Target, L antigen family member 3 from Bdelloidea (possibly a single domain): MDFACELNIPLLTTRHAEIVYNTVRIDREPKKNVQRIEKLNNNVLNVRFEAEEAKFIRVAVESYLEKINSILRTIQRFDPNL

Starting antibody Fv: VH: QVQLQESGPGLVKPSETLSLTCTVSGFSVSFQLFHWVRQAPGKGLEWLGVISTRGNTKYNTPFTSRLTISVDTSKNQFSLKLSSVTAADTAVYYCARLEYIGLDHWGQGTLVTVSS VL: EIVLTQSPDFQSVTPKEKVTITCRASQSVGKYLHWYQQKPDQSPKLLIKHAKTLHSGIPSRFSGSGSGTDFTLTINSLEAEDAATYYCQQDDDPPVTFGQGTKLEIK

Here is the predicted structure of the unmutated complex.
């Protein structure tokens, strides 16, 4: 029986959302126990995680959100006029 | 996979401009930060500056008057120019990439000697 | 500018021993502290990101701890191939700065 989690993540602007989306979907680790499906709608990043066990989803979501936070902080510190 | 390679003259005369290019294999359309870092012989690492794929730059304070970093996305290259060099600018120059956490890809480095 | 001070500058160690290297920041950098390994005539290699997270492909004998101003890199069972110079680096606040380095040699 499959477990799933879906997130809708609004970013500050469509440009921020494009950067986050393109960065996270290129940086894929081979995760045999979790499937990740992303799509972008304006400034909202939609991501769906599917796995056989809920613990795999928790770890994947935590890692994903940390990547997004790191990208946004890097923009703020090194390219704030984005 | 992303790979970085520095190129340019290994010898530059004092008072002239040091010019280096970093060629990036697998250059992504996503946001990336490309850094220049140098290391004088027997010394530690010194950050020079950064450029985004869209051309936005930030320079280390001592270099703001002498340093220019630029990017040419059509050639998958970013470049360093350091004007008015002295012997103190003799170092191995590295280009490095930060995708989102830490400097995870480095070029092999190129030694630039400033000497008459 | 944030100054990073490493300790010790140099350490001679016996294989299989535990090694601890510290990095102290002149002001808080939160978790935005990274560790690099540099072998002679090679580029630096990222080991630990965000103080504690092991970079992909790095052996599990490496670990990091700390936050704020005090950080530690630990090698639990030193291998001969770990002889290198180790640097901490912060990117919490520009300019990016590195520690002065810690050189490890094998006895």
């Amino acid at each position: 029986m499959d477990f799933a989690c879906e997130l809708n993540i609004p970013l500050l602007t469509t440009r921020h959302a494009e950067i986050v989306y393109n960065t996270v979907r290129i940086d894929r680790e081979p995760k045999k126990n979790v499937q990740r499906i992303e799509k972008l709608n304006n400034n909202v990043l939609n991501v769906r995680f599917e796995a056989e066990e809920a613990k795999f989803i928790r770890v994947a979501v935590e890692s994903y959100l940390e990547k997004i936070n790191s990208i946004l902080r890097t923009i703020q510190r090194f390219d704030p006029n984005l | 996979q992303v790979q970085l390679q520095e190129s340019g003259p290994g010898l530059v005369k004092p008072s002239e401009t040091l010019s280096l290019t970093c060629t990036v294999s697998g250059f992504s359309v996503s946001f990336q930060l490309f850094h220049w870092v140098r290391q004088a012989p027997g010394k530690g690492l010194e950050w020079l500056g950064v450029i985004s794929t869209r051309g936005n730059t930030k320079y280390n304070t001592p270099f703001t008057s002498r340093l220019t970093i630029s990017v040419d996305t059509s050639k998958n290259q970013f470049s360093l120019k350091l004007s008015s060099v002295t012997a103190a600018d003799t170092a191995v120059y590295y280009c490095a990439r930060l995708e989102y956490i830490g400097l995870d890809h480095w070029g092999q480095g190129t030694l630039v000697t400033v000497s008459s | 500018e944030i100054v990073l001070t490493q300790s010790p500058d140099f350490q001679s160690v016996t294989p299989k021993e535990k090694v601890t290297i510290t990095c102290r920041a002149s002001q808080s950098v939160g978790k935005y502290l990274h560790w690099y390994q540099q072998k002679p005539d090679q580029s630096p290699k990222l080991l630990i990101k965000h103080a504690k997270t092991l970079h992909s492909g790095i052996p599990s004998r490496f670990s990091g701890s700390g936050s704020g101003t005090d950080f530690t890199l630990t090698i639990n069972s030193l291998e001969a191939e770990d002889a290198a110079t180790y640097y901490c680096q912060q990117d919490d606040d520009p300019p990016v700065t590195f520690g002065q380095g810690t050189k490890l040699e094998i006895k």

The site is mostly helical, covering target residues from Arg15 to Glu29 and from Glu66 to Leu82. Binder residues are marked HC (heavy chain) or LC (light chain) and numbered sequentially along each chain. All structures and binding effects here are computed, so read them as predictions rather than measurements.

At the start, HC Leu33, HC Lys58, LC Pro94 and LC Val96 surround target Phe78. HC Phe31 lies against target Ile19, Ile75 and Asp79. LC Lys31, LC Asp92 and LC Asp93 form salt bridges with target Glu66, Arg73 and Arg77, respectively. Each variant is built on and compared with the incumbent, the best design so far.

Predicted affinity for HC Val50→Asp/LC Asp91→Gly: compromised. Both original residues, in CDR-H2 and CDR-L3, graze target Phe78. The variant cannot be placed reliably on the target, so its contacts are unknown. A new charge near an aromatic ring and a more flexible loop are both plausible costs, but their effects cannot be separated. The starting design remains the incumbent.

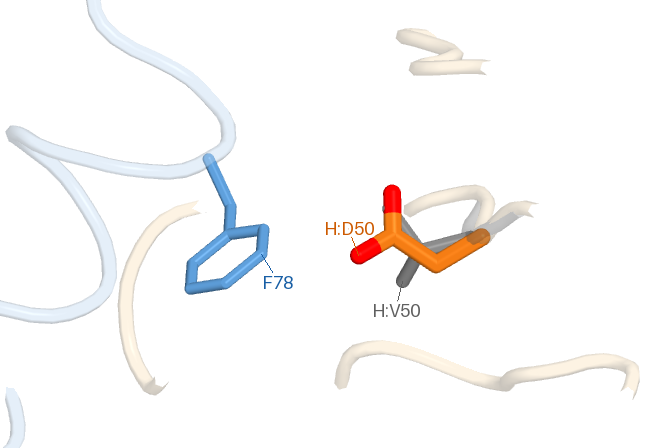
HC Val50→Asp beside target Phe78, with the variant laid onto the earlier pose, the old side chain in gray, the new one in orange and the target in blue. In every panel, a dashed line is a polar contact in that particular model; a bond that most other predictions lack is treated as absent in the text.

The HC Phe31→Val variant is predicted to bind the target about equally well. The CDR-H1 ring rests on target Ile19, Ile75 and Asp79, whereas the smaller valine only brushes Ile19, Asn22 and Thr23. That suggests the ring's packing contributes little net binding. The substitution is not kept.

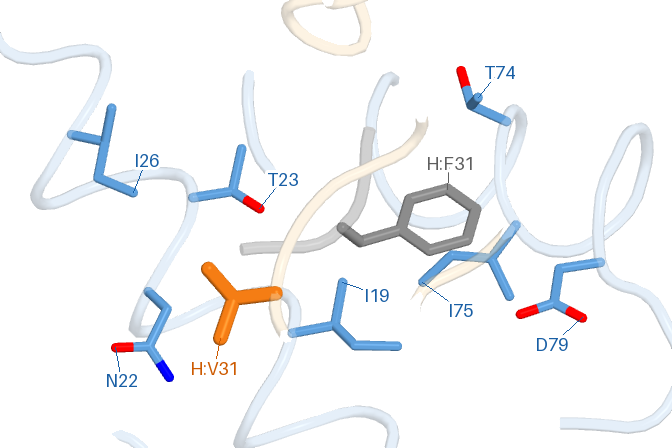
HC Phe31→Val with target Ile19, Asn22, Thr23, Ile75 and Asp79.

Carrying LC Lys31→Arg, the binder matches the incumbent in modeled binding. This CDR-L1 position keeps its salt bridge to target Glu66 and now also packs against it, as suits an exchange between two positive side chains. Hydrogen bonds appear from LC Tyr32 to target Asn69 and from LC His50 to target Ser70, without evident benefit. Lysine stays.

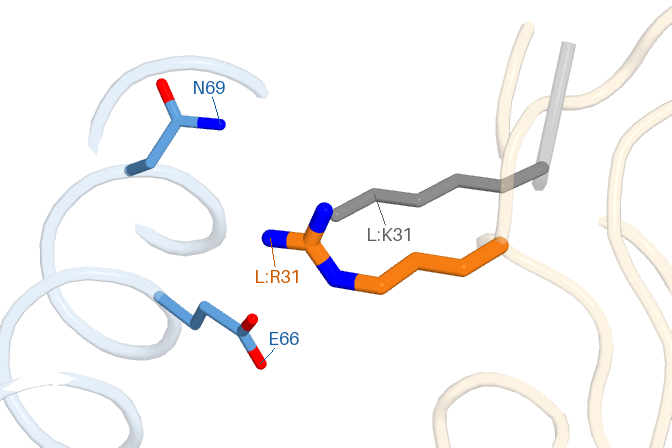
LC Lys31→Arg with target Glu66 and Asn69.

In the prediction, HC Phe31→Arg seems binding-neutral. Arginine gives up the ring's packing and makes only glancing contact with target Arg15, Glu18 and Asn22. The binder shifts: HC Leu33 moves from target Phe78 to Asp79, which HC Asn56 no longer packs against, while HC Tyr100 reaches target Ile75 and LC Lys49 pairs with target Asp27. Gains and losses may cancel, and the incumbent is unchanged.

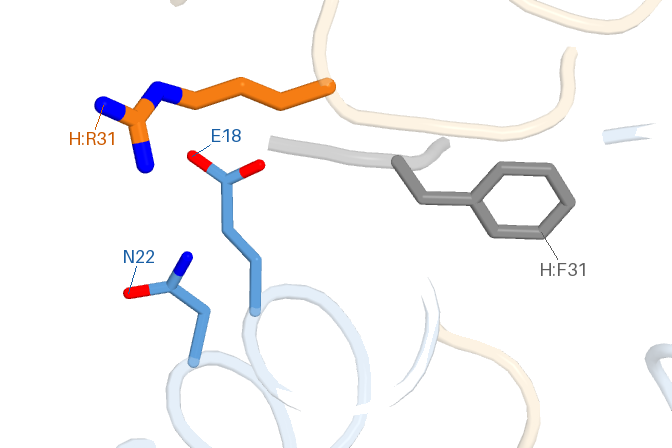
HC Phe31→Arg with target Glu18 and Asn22, the old binder laid onto the new pose.

Once HC Leu98→Met is made, the binder is expected to grip the target far more tightly than the incumbent does. Leucine at this CDR-H3 position scarcely reaches target Thr74, while methionine packs against Phe78. Its longer, unbranched side chain and polarizable sulfur probably fit the aromatic ring better. Nearby, HC Tyr100 gains packing with target Ser70 and a backbone hydrogen bond with Thr74. This variant becomes the incumbent.

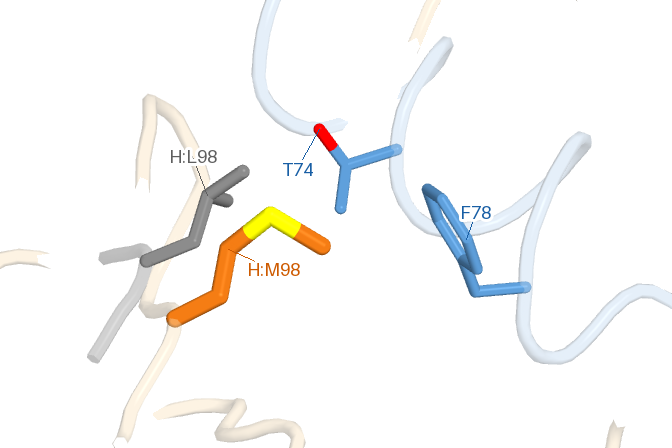
HC Leu98→Met with target Thr74 and Phe78.

Predicted affinity for HC Phe31→Ile/HC Met98→Leu: severely compromised. Isoleucine trades the ring's contacts for a light touch on target Thr23, and leucine withdraws from target Phe78 to the edge of Thr74. A new hydrogen bond between LC Lys31 and target Ser70 does not compensate. The return to leucine is the likelier cause, since it undoes a large gain and the earlier substitutions at HC 31 are neutral. Neither change is kept.

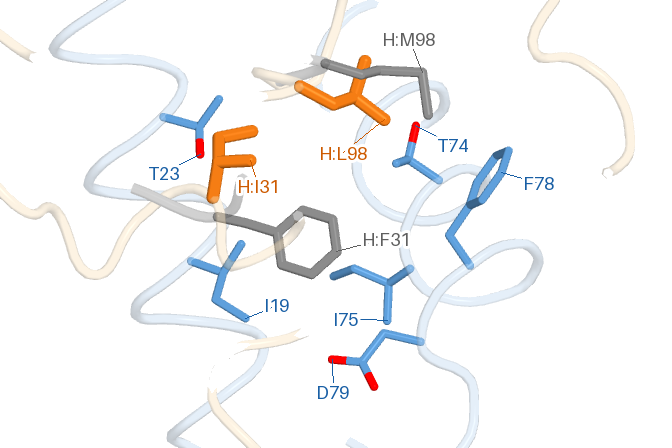
HC Phe31→Ile/HC Met98→Leu with target Ile19, Thr23, Thr74, Ile75, Phe78 and Asp79.

The LC Lys31→Tyr variant binds about as well as the incumbent, by prediction. The salt bridge to target Glu66 disappears, and tyrosine merely skims Glu66, Asn69 and Ser70. With lysine, arginine and tyrosine performing alike, this ion pair appears dispensable, perhaps because water competes for both charges. The incumbent stands.

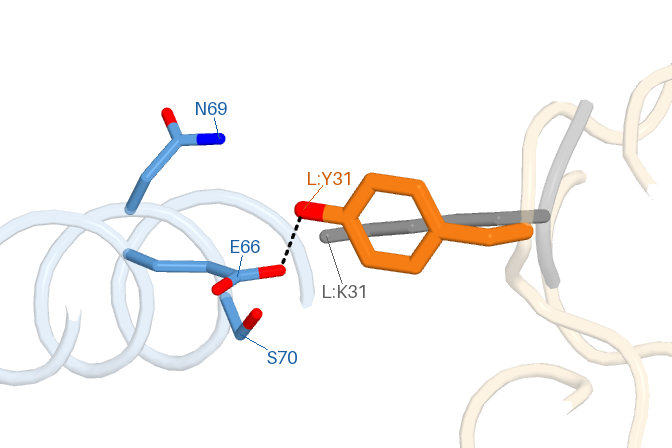
LC Lys31→Tyr with target Glu66, Asn69 and Ser70.

Carrying HC Phe31→Arg/LC Asp91→Met, the binder outperforms the incumbent in modeled binding. In place of the ring's packing, HC Arg31 makes a salt bridge with target Glu18 and a backbone hydrogen bond with Arg15, despite lying near that residue's positive charge. LC Asp91 by now packs against target Phe78, and methionine keeps that contact with a nonpolar side chain.

The pose shifts, bringing HC His35 onto target Phe78, while HC Leu33 and HC Thr53 take over from HC Asn56 at target Asp79. Because the arginine alone is neutral in the starting design, removing a charge beside the target's ring is an attractive explanation, but no variant tests that substitution alone. Both are carried forward.

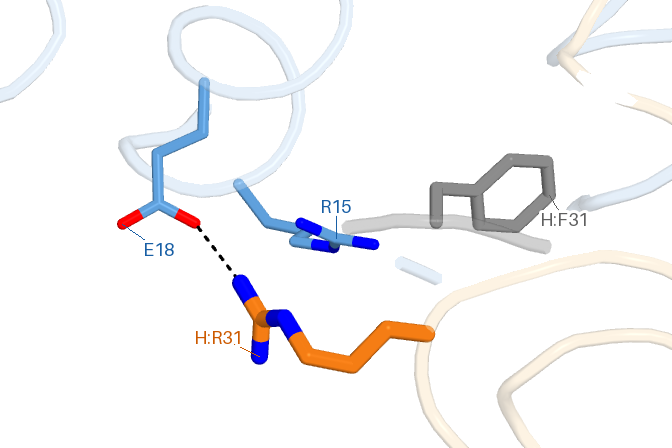
HC Phe31→Arg with target Arg15 and Glu18, the old binder laid onto the new pose.

In the prediction, LC His50→Ser seems to hurt binding badly. Either side chain at this CDR-L2 position makes only marginal contact with target Ser70. Elsewhere, HC His35 leaves target Phe78 and LC Lys31 loses a hydrogen bond to target Ser70, although contacts form at target Ile71 and Arg77. The direct contacts do not explain so large a loss; histidine may support neighboring side chains. It is retained.

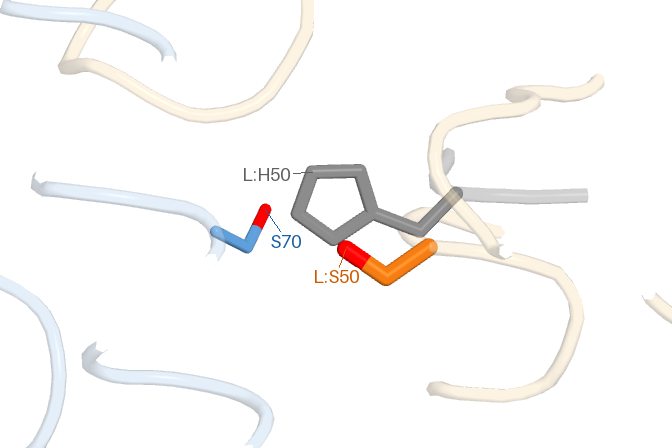
LC His50→Ser with target Ser70.

Once HC Glu99→Ile is made, the binder is expected to hold the target more tightly than the incumbent does. Glutamate in CDR-H3 hardly meets target Thr23, whereas isoleucine packs against Thr23 and Ile26 and makes a backbone hydrogen bond with Thr23. A branched hydrocarbon probably suits this patch better than an acid, especially with target Asp27 nearby. Although HC Ser52 and HC Thr53 lose contacts with target Asp79, this is the new incumbent.

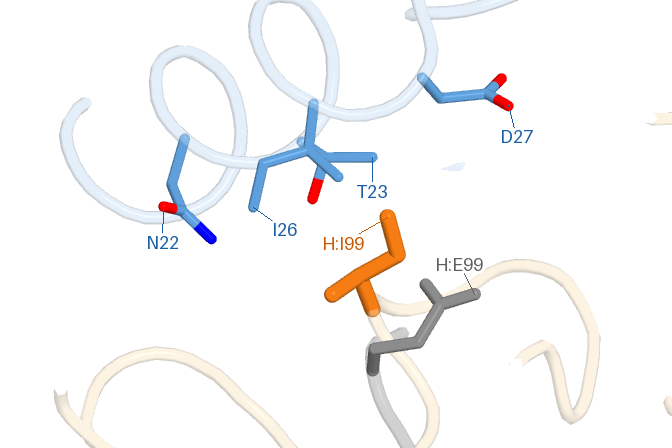
HC Glu99→Ile with target Asn22, Thr23, Ile26 and Asp27.

Predicted affinity for HC Asn56→Leu/LC Pro94→Asp: severely compromised. In CDR-H2, leucine replaces a faint contact with target Asn81 by packing against Asp79 and Pro80. In CDR-L3, aspartate forms a salt bridge with target Arg77 but gives up proline's packing against Arg77 and Phe78. Other CDR-H2 contacts form, while HC Ile99 loses its hydrogen bond to target Thr23 and HC Ile101 its packing there. Replacing a rigid, nonpolar neighbor of target Phe78 with a charge may be costly, though either substitution could be responsible. Both are dropped.

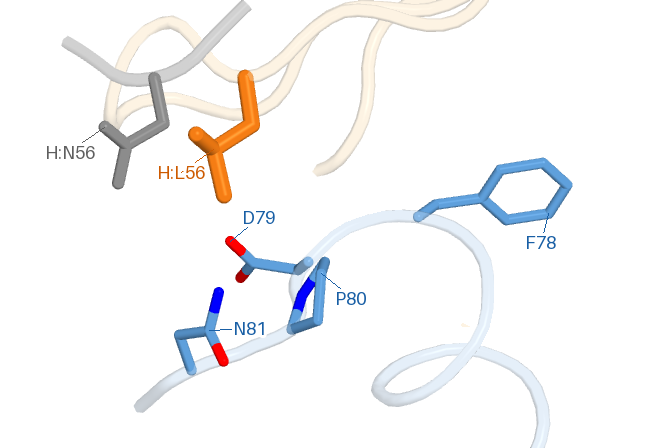
HC Asn56→Leu with target Phe78, Asp79, Pro80 and Asn81.

The LC Val96→Phe variant is predicted to bind the target far worse. Valine in CDR-L3 sits against target Phe78, and the variant yields no trustworthy model of the complex. A reasonable inference is that the space fits a small hydrophobic side chain and has no room for another ring. Valine stays.

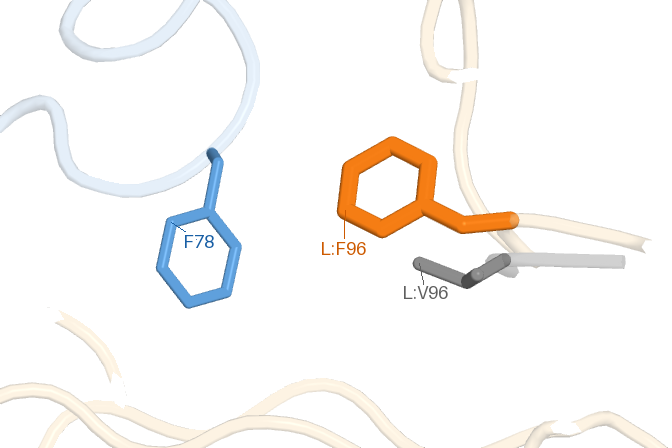
LC Val96→Phe with target Phe78.

Carrying HC Lys58→Arg/HC Arg97→Lys, the binder falls far short of the incumbent in modeled binding. HC Lys58 in CDR-H2 lies against target Phe78, and HC Arg97 in CDR-H3 grazes target Ile26; neither replacement keeps a stable contact. HC Ser52 and HC Thr53 gain contacts with target Asp79, but HC Ile99 loses its hydrogen bond to target Thr23. Both substitutions preserve charge, so side-chain shape probably matters at one or both positions. The incumbent stands.

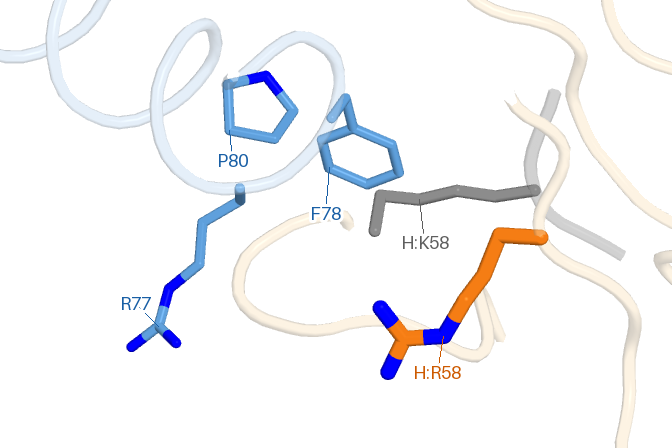
HC Lys58→Arg with target Arg77, Phe78 and Pro80.

In the prediction, LC Met91→Phe seems to hurt binding greatly. Phenylalanine still packs against target Phe78, and the heavy chain even gains contacts with target Thr74 and Asp79, so the contacts do not account for the loss. A rigid ring may fit poorly where flexible methionine can adapt. Methionine is retained.

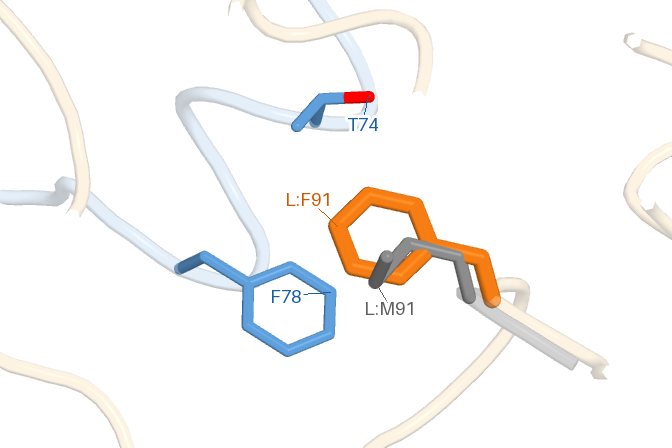
LC Met91→Phe with target Thr74 and Phe78.

Once HC Leu33→Asn is made, the binder is expected to grip the target more loosely than the incumbent does. Leucine in CDR-H1 packs against target Phe78 and Asp79, while the similarly sized asparagine offers only a hydrogen bond to Asp79. Further hydrogen bonds link HC Ser52 to target Asp79 and HC Lys58 to the backbone of target Arg77. These polar gains apparently fail to repay the lost nonpolar packing, and leucine stays.

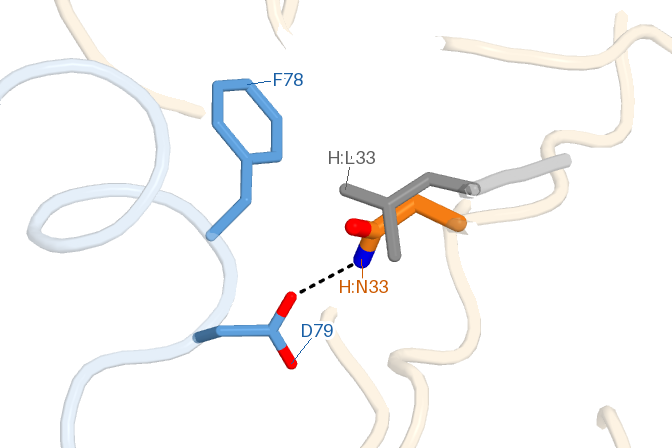
HC Leu33→Asn with target Phe78 and Asp79.

Predicted affinity for HC Ile99→Glu/LC Pro94→Leu: severely compromised. Glutamate loses the backbone hydrogen bond to target Thr23 and only brushes Thr23 and Ile26. Leucine keeps proline's contact with target Phe78 but not with Arg77. CDR-H2 gains contacts, while LC Lys31 loses its hydrogen bond to target Ser70. Undoing the favorable isoleucine probably explains part of the loss, and removing proline's constraint on the loop may add to it. Neither substitution is kept.

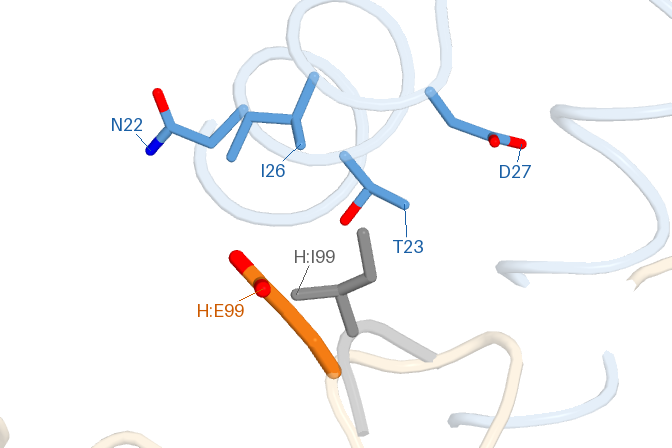
HC Ile99→Glu with target Asn22, Thr23, Ile26 and Asp27.

The best design overall carries HC Phe31→Arg/HC Leu98→Met/HC Glu99→Ile/LC Asp91→Met. It is predicted to bind far better than the starting design, and its interface is modeled with confidence.

Final sequences: VH: QVQLQESGPGLVKPSETLSLTCTVSGFSVSRQLFHWVRQAPGKGLEWLGVISTRGNTKYNTPFTSRLTISVDTSKNQFSLKLSSVTAADTAVYYCARMIYIGLDHWGQGTLVTVSS VL: EIVLTQSPDFQSVTPKEKVTITCRASQSVGKYLHWYQQKPDQSPKLLIKHAKTLHSGIPSRFSGSGSGTDFTLTINSLEAEDAATYYCQQMDDPPVTFGQGTKLEIK

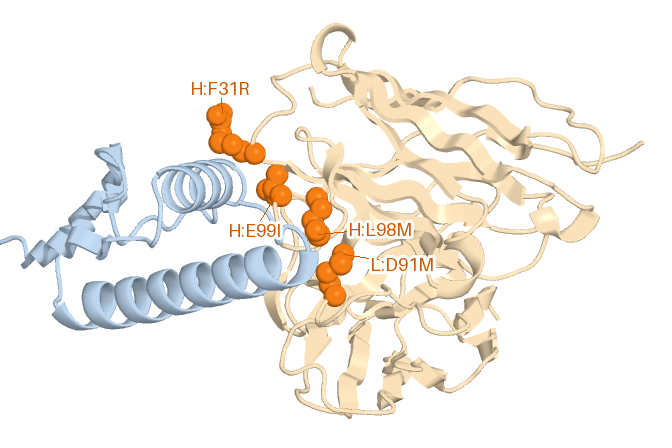
The whole final complex, with the target in pale blue, the binder in pale orange and the side chains that differ from the start as orange spheres.

The predictions favor, above all, a close-fitting and largely nonpolar enclosure for target Phe78, built from HC Leu33, HC Lys58, HC Met98, LC Met91, LC Pro94 and LC Val96. Shape matters along with hydrophobicity: methionine is preferred to leucine at HC 98 and to phenylalanine at LC 91, and compact valine suits LC 96. A second patch, target Thr23 and Ile26, favors isoleucine over an acid at HC 99.

Around these, HC Tyr100 spans target Ile19, Thr74, Ile75 and Asp79, while LC Lys49, LC Asp92 and LC Asp93 pair with target Asp27, Arg73 and Arg77; no variant tests these binder positions. HC 31 and LC 31 appear tolerant, with HC Arg31 finally resting against target Glu18, Ile19 and Asn22. LC His50 is favored despite its slight contact.

The predictions argue against phenylalanine at LC 91 or LC 96, and against trading the packing of HC Leu33 for a hydrogen bond. On the weaker evidence of paired substitutions, they also favor leaving LC Pro94, HC Val50, HC Lys58 and HC Arg97 in place and keeping acidic side chains away from target Phe78.